User: Which surface of the target does this nanobody cover? The target is a plasmid stabilization protein from the Microgenomates group, possibly one domain of it.

Target: MYKILYSTRAAKSLKKIPKQNQIKIKTKIELLSKNPRVLGTIKLVDYPVARFRNRVGNYRILFDTDETSKSLDILDIRKRDESTYK

Starting nanobody: QVQLVESGGGVVQPGRSLRLSCAASGFTSSTRYMGWYRQAPGKQRELVASIRSSDGYTSYADSVKGRFTISRDNSKNTMYLQMNSLKPEDTAVYYCARMRFGYDDLRDDSDYWGQGTQVTVSS

Expert: It covers several strands, the loops beside them and the start of a helix. The binder's CDR3 lies over target Leu5 to Arg9, Val49 and Leu75, while CDR1 and CDR2 face a charged area around target Arg51, Asp66 and Asp73. Numbering is sequential along each chain, with no antibody scheme. All structures and outcomes here are computed predictions, with no binding measurements behind them. Each trial is compared with the parent, the best design up to that point.

User: Binder Gly56, in CDR2, has no stable contact with the target. Would G56S be expected to raise or lower binding?

Expert: Lower it, most likely. The variant has no reliable placement on the target, so contacts don't explain the result. Glycine may allow a loop shape that serine disfavors.

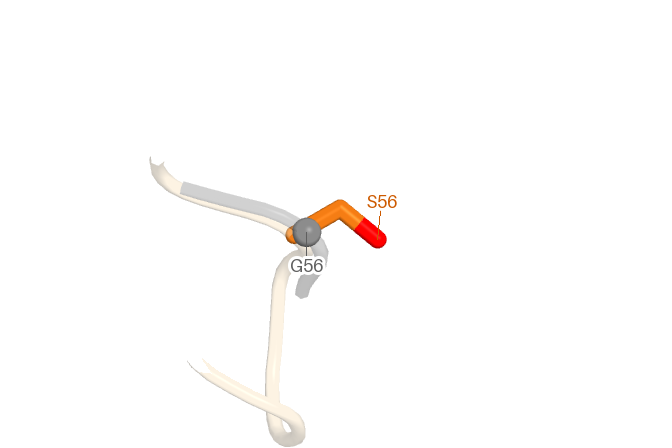
G56S on the parent's pose, with the old side chain gray and the new one orange; target residues, blue in close-ups, are too distant to appear. Here and below, any dashes link polar atoms that lie close in one sampled model; the discussion ignores those that don't recur across predictions.

User: Binder Tyr57 rests against target Arg51. Is Y57I a gain, a loss or a wash?

Expert: A predicted loss, with the binding position left uncertain. A flat ring probably suits the arginine better than a branched aliphatic side chain does.

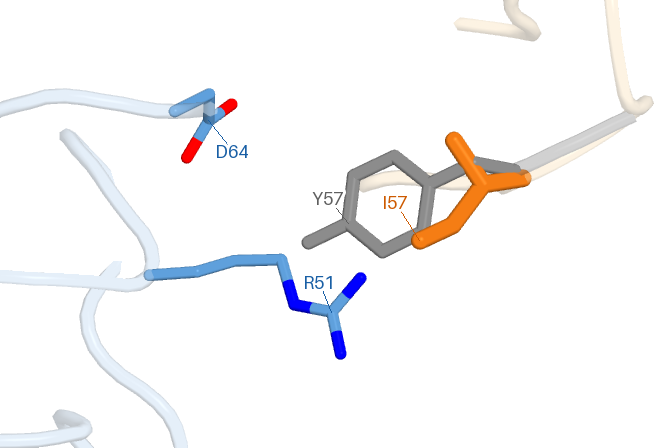
Y57I on the parent's pose, with target Arg51 and Asp64.

User: In CDR1, Arg32 forms a salt bridge with target Asp73. Should R32I be considered a downgrade?

Expert: Yes, a predicted downgrade, and no dependable complex emerges. Isoleucine cannot pair with a carboxylate, which is the likely cost.

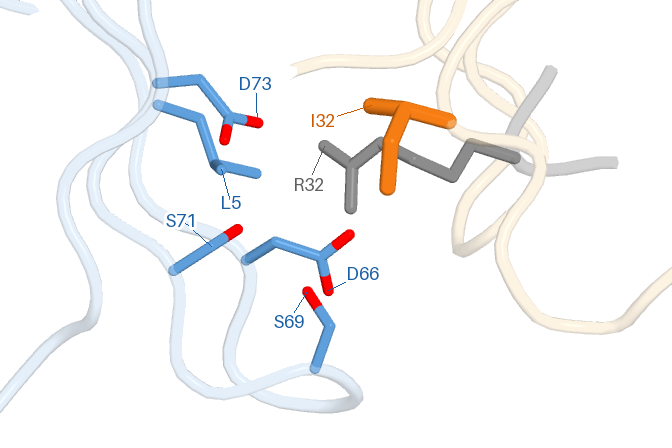
R32I, with target Leu5, Asp66, Ser69, Ser71 and Asp73.

User: In CDR3, the backbone of Asp104 hydrogen-bonds to target Arg9, and Ser110 makes no consistent contact. Would D104A/S110V be expected to raise or lower binding?

Expert: Raise it greatly, the predictions say, and this becomes the parent. The binder shifts, and its Ala104 sits against target Pro48, with a hydrogen bond between their backbones. Binder Tyr103 leaves target Arg9 to touch and hydrogen-bond with target Asp64. Binder Asp105 gains a backbone hydrogen bond to target Arg9, losing contact with target Ser7 and its bond to the Thr8 backbone.

A small nonpolar residue plausibly lets the loop settle against the proline. Val110 still has no consistent contact, but the replacements come together, so neither gets sole credit.

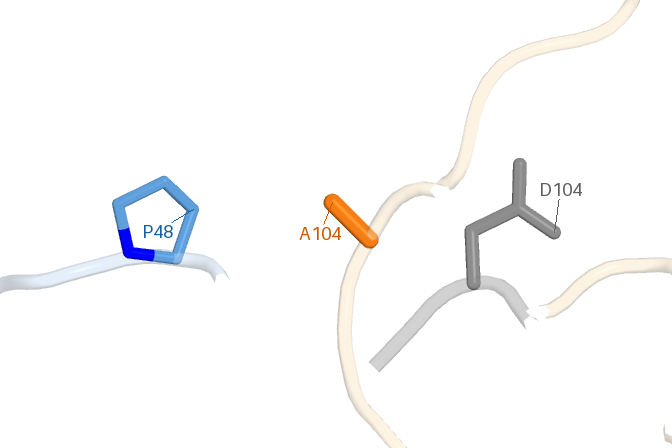
D104A, with the old binder laid onto the new pose beside target Pro48.

User: Binder Phe101 lies against target Leu5, Tyr6, Ser7, Asp73 and Leu75. Quick check on F101L: gain, loss or wash?

Expert: A large predicted loss, with no clear docking position. Leucine is also hydrophobic, so this patch seems to need the breadth of the phenyl ring.

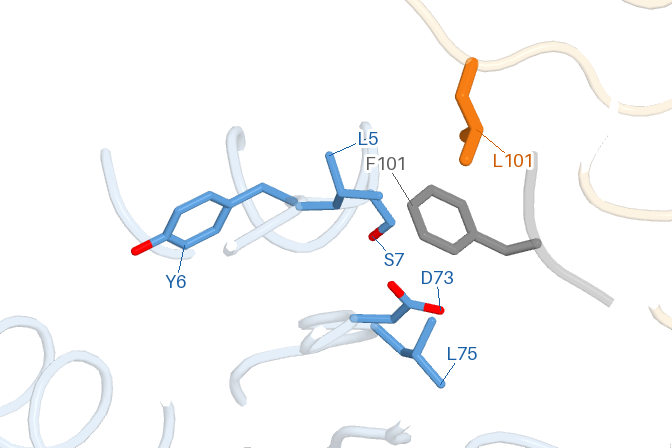
F101L on the parent's pose, with target Leu5, Tyr6, Ser7, Asp73 and Leu75.

User: Binder Ala104 touches and hydrogen-bonds to target Pro48, and binder Asp108 touches target Thr8. Is A104D/D108Y a downgrade?

Expert: Yes, a steep one in the predictions, which cannot place the binder reliably. Restoring aspartate may spoil the fit against the proline, though the bulky tyrosine could also be responsible.

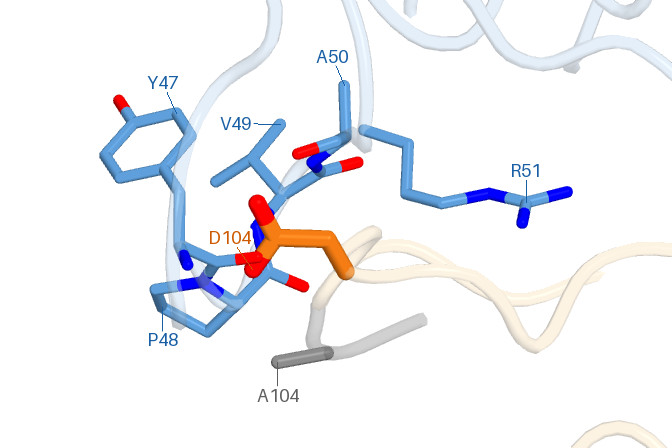
A104D on the parent's pose, with target Tyr47 through Arg51.

User: Y57T/D108Y changes the binder residues lying against target Arg51 and Thr8, respectively. Is binding predicted to rise or fall?

Expert: It is expected to fall sharply, and the arrangement of the complex is unresolved. Losing the ring at 57 may hurt, as with isoleucine. Both variants carrying D108Y fare badly, but neither isolates it.

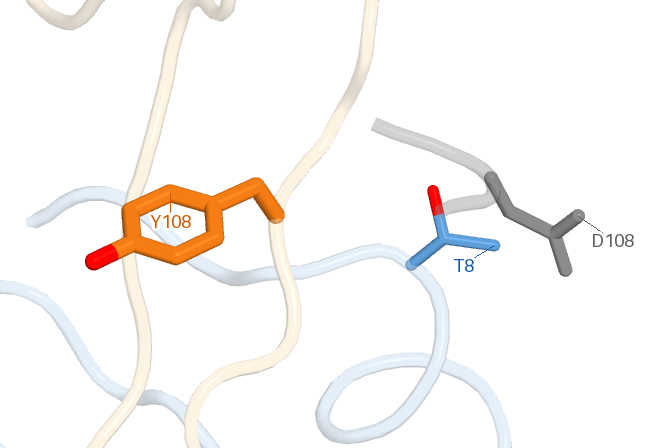
D108Y on the parent's pose, with target Thr8.

User: Binder Asp109 touches target Ser7 and Thr8, hydrogen-bonding to the threonine's side chain and backbone. D109Y: gain, loss or wash?

Expert: A heavy computed loss, without a trustworthy pose. A short carboxylate suits the exposed backbone amides at the start of a helix, and tyrosine probably cannot reproduce that geometry.

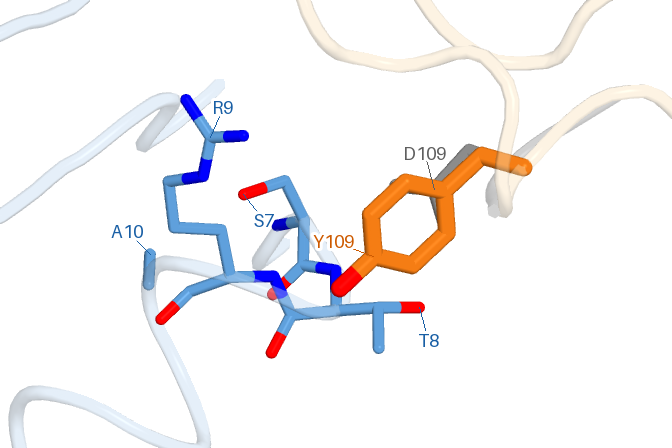
D109Y on the parent's pose, with target Ser7, Thr8, Arg9 and Ala10.

User: Binder Tyr103 contacts target Pro48, Val49, Ala50 and Leu75 and hydrogen-bonds to Asp64. Binder Asp105 holds target Arg9 by a salt bridge and a backbone hydrogen bond. Is Y103L/D105L a step down?

Expert: Yes, a long step down is predicted, and the binder finds no definite position. Leucines supply no ring, hydroxyl or charge, so hydrophobicity alone appears insufficient. The two effects can't be separated.

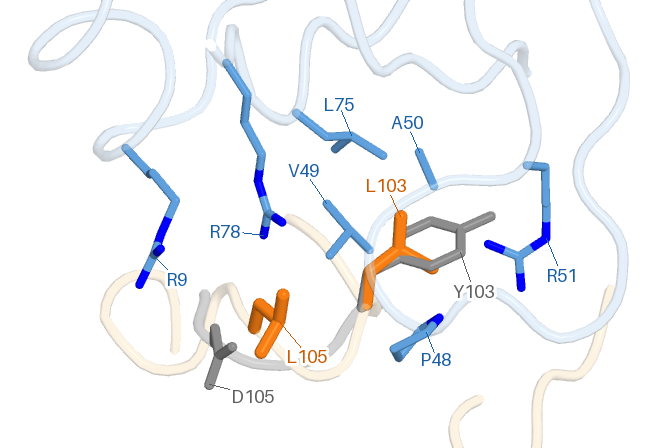
Y103L/D105L, with target Arg9, Pro48 through Arg51, Leu75 and Arg78.

User: Binder Ser54 hydrogen-bonds to target Asp66 and touches Thr68, while binder Arg100 just grazes target Tyr6. Is S54T/R100Y predicted to raise or lower binding?

Expert: Lower it, most likely. Thr54 keeps the serine's contacts and also leans on target Asp66, which gains a salt bridge from binder Arg32. Tyr100 has no lasting contact. These changes don't clearly explain the decline or show which replacement causes it.

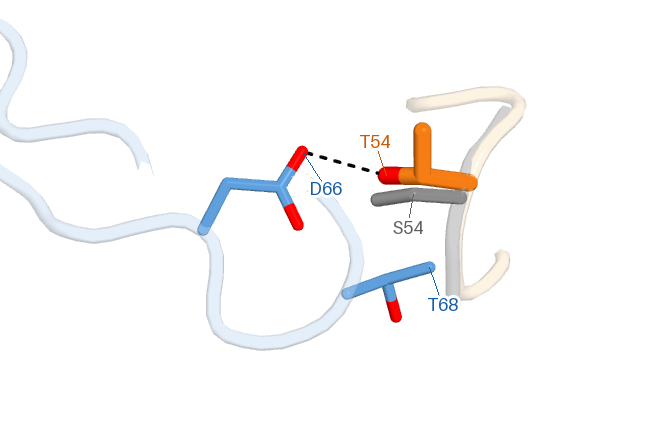
S54T, with target Asp66 and Thr68.

User: Binder Arg52 forms a salt bridge with target Asp64, hydrogen-bonds to the Thr65 backbone and touches Asp66, but sits near the like charge of target Arg51. Is R52N a gain, a loss or a wash?

Expert: A predicted loss. Asn52 only brushes target Arg51 and Asp66. Binder Arg32 picks up target Asp66 and Ser69, and binder Asp55 trades its closeness to Asp66 for a salt bridge with target Arg51. Apparently these don't make up for the long arginine's own interactions.

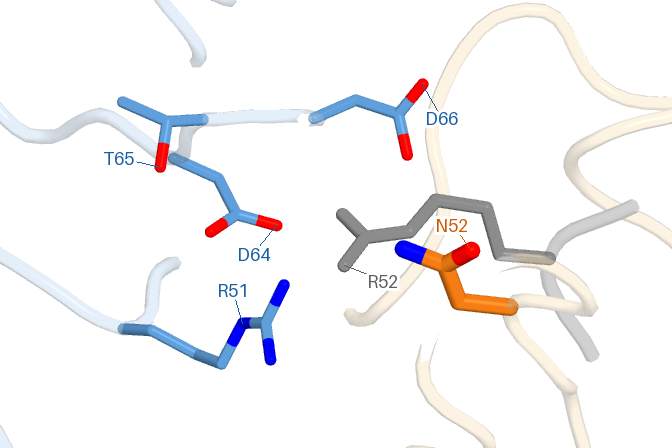
R52N, with target Arg51, Asp64, Thr65 and Asp66.

User: Tyr33, in CDR1, only skims target Asp64 and Asp73. Should Y33W count as a downgrade?

Expert: No, a predicted upgrade, and it is carried forward. Trp33 itself has no stable target contact. Binder Tyr103 leaves target Asp64 to lie against Arg51 and hydrogen-bond to the Tyr47 backbone. Binder Ala104 adds contact with target Val49, while framework Lys65 loses its salt bridge to target Asp46. The benefit may be indirect, perhaps through the larger ring supporting CDR3.

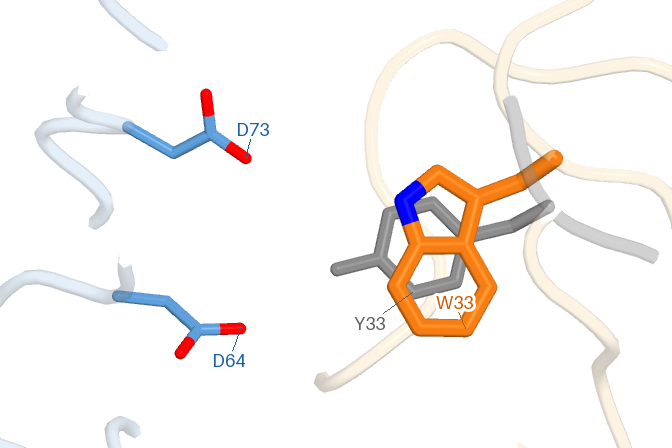
Y33W, with target Asp64 and Asp73.

User: Binder Asp55 sits close to another negative charge, target Asp66. Would D55S be expected to strengthen or weaken binding?

Expert: Weaken it greatly, according to the predictions, which give no convincing complex. The contacts don't account for this, since removing a repulsion should help. The aspartate may maintain the CDR2 turn.

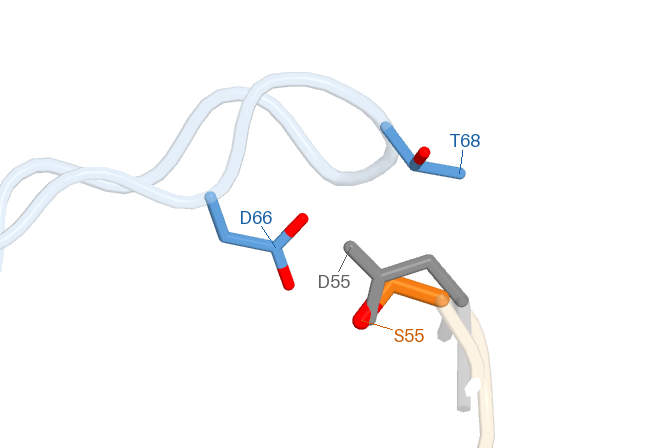
D55S on the parent's pose, with target Asp66 and Thr68.

User: Binder Arg32 now touches target Leu5, hydrogen-bonds to Ser71 and pairs with Asp73. Binder Phe101 still covers the patch around target Leu5 and Leu75. R32S/F101H: gain, loss or wash?

Expert: A large predicted loss, with the docking left in doubt. Serine lacks arginine's reach and charge, and histidine is smaller and more polar than phenylalanine. Either could be costly, as earlier single replacements at both positions suggest.

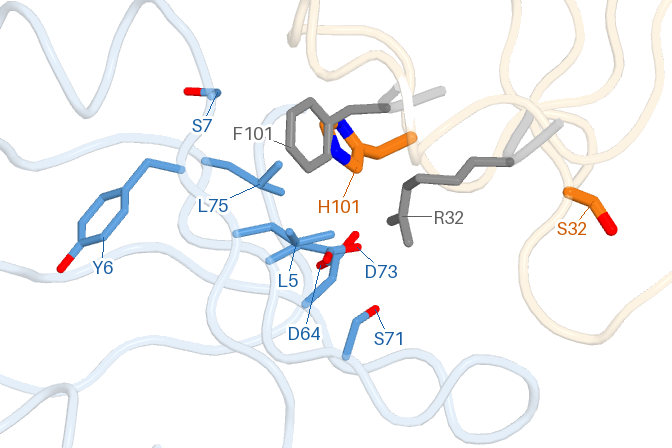
R32S/F101H, with target residues including Leu5, Ser71, Asp73 and Leu75.

User: Leu106, in CDR3, rests on target Arg9 and Leu75. Is L106T a downgrade from the parent?

Expert: No, a computed upgrade, making it the new parent. Thr106 only lightly touches target Ser7 and Leu75. Binder Lys65 regains its salt bridge to target Asp46. Binder Tyr103 returns to target Asp64, releasing the Tyr47 backbone, and binder Ala104 loses target Val49. The smaller side chain may give neighboring residues room to seat better.

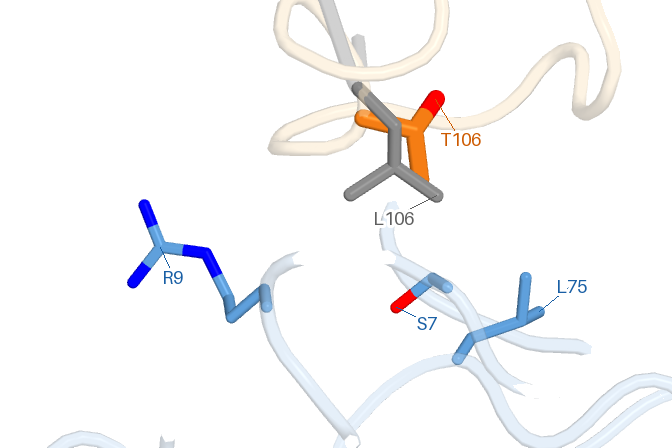
L106T, with target Ser7, Arg9 and Leu75.

User: Binder Ala104 still lies against target Pro48, their backbones hydrogen-bonded. Would A104G be expected to raise or lower binding?

Expert: Most likely lower it, by a lot. Gly104 keeps the hydrogen bond but loses the packing. Binder Asp105 gains a salt bridge to target Arg9, while losing its backbone bond to that residue and its salt bridge to target Arg78. Alanine's methyl group seems to matter, by touching the proline, stiffening the loop or both.

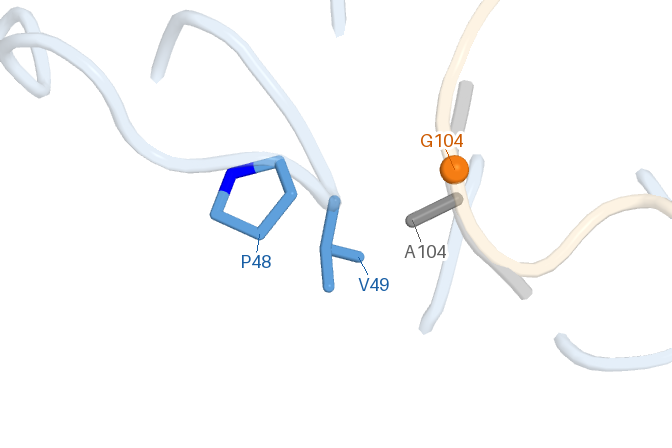
A104G, with target Pro48 and Val49.

User: S59N/A104G pairs that replacement beside target Pro48 with one at binder Ser59, which has no regular target contact. Gain, loss or wash?

Expert: A large loss is predicted. The binder shifts, and neither new residue holds a contact. Binder Arg100 loses its hydrogen bond to the target Tyr6 backbone, binder Tyr103 leaves target Asp64, and binder Arg107 approaches the like charge of target Arg9. Glycine alone is already costly, and Asn59 evidently doesn't rescue it.

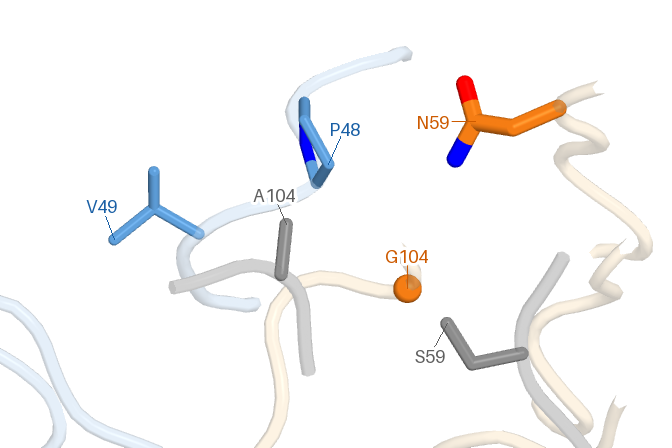
S59N/A104G, with target Pro48 and Val49.

User: Which design comes out best overall?

Expert: The one carrying Y33W/D104A/L106T/S110V. It is predicted to be far better than the start, with a confidently modelled interface.

Its sequence: QVQLVESGGGVVQPGRSLRLSCAASGFTSSTRWMGWYRQAPGKQRELVASIRSSDGYTSYADSVKGRFTISRDNSKNTMYLQMNSLKPEDTAVYYCARMRFGYADTRDDVDYWGQGTQVTVSS

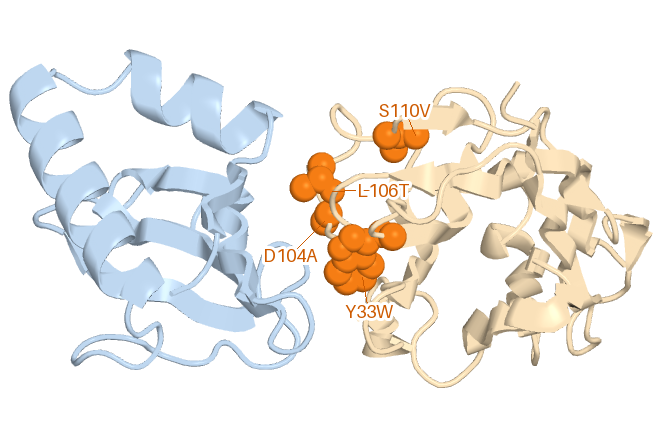
The whole final complex, with the target pale blue, the binder pale orange and side chains that differ from the start as orange spheres.

User: What does this target want from a binder?

Expert: In CDR3, the predictions favor a broad hydrophobic ring at 101, over target Leu5 and Leu75, and alanine at 104, against target Pro48. They favor aspartate at 109 for hydrogen bonds to target Thr8. Binder Tyr103, reaching target Val49 and Asp64, and binder Asp105, beside target Arg9 and Arg78, are supported as a pair.

In the other loops, they favor long positive side chains facing the target's acids: binder Arg32 at Asp73, and binder Arg52 at Asp64 and Asp66. A ring at binder position 57 suits target Arg51. Binder Trp33, Asp55, Gly56 and Thr106 are preferred despite little favorable contact, possibly because they shape the loops.

The predictions argue against shrinking the contacting rings, removing those charged partners or putting glycine at 104. They also caution against removing a charge merely because a like charge is nearby, since the replacements at binder positions 52 and 55 both lower expected binding.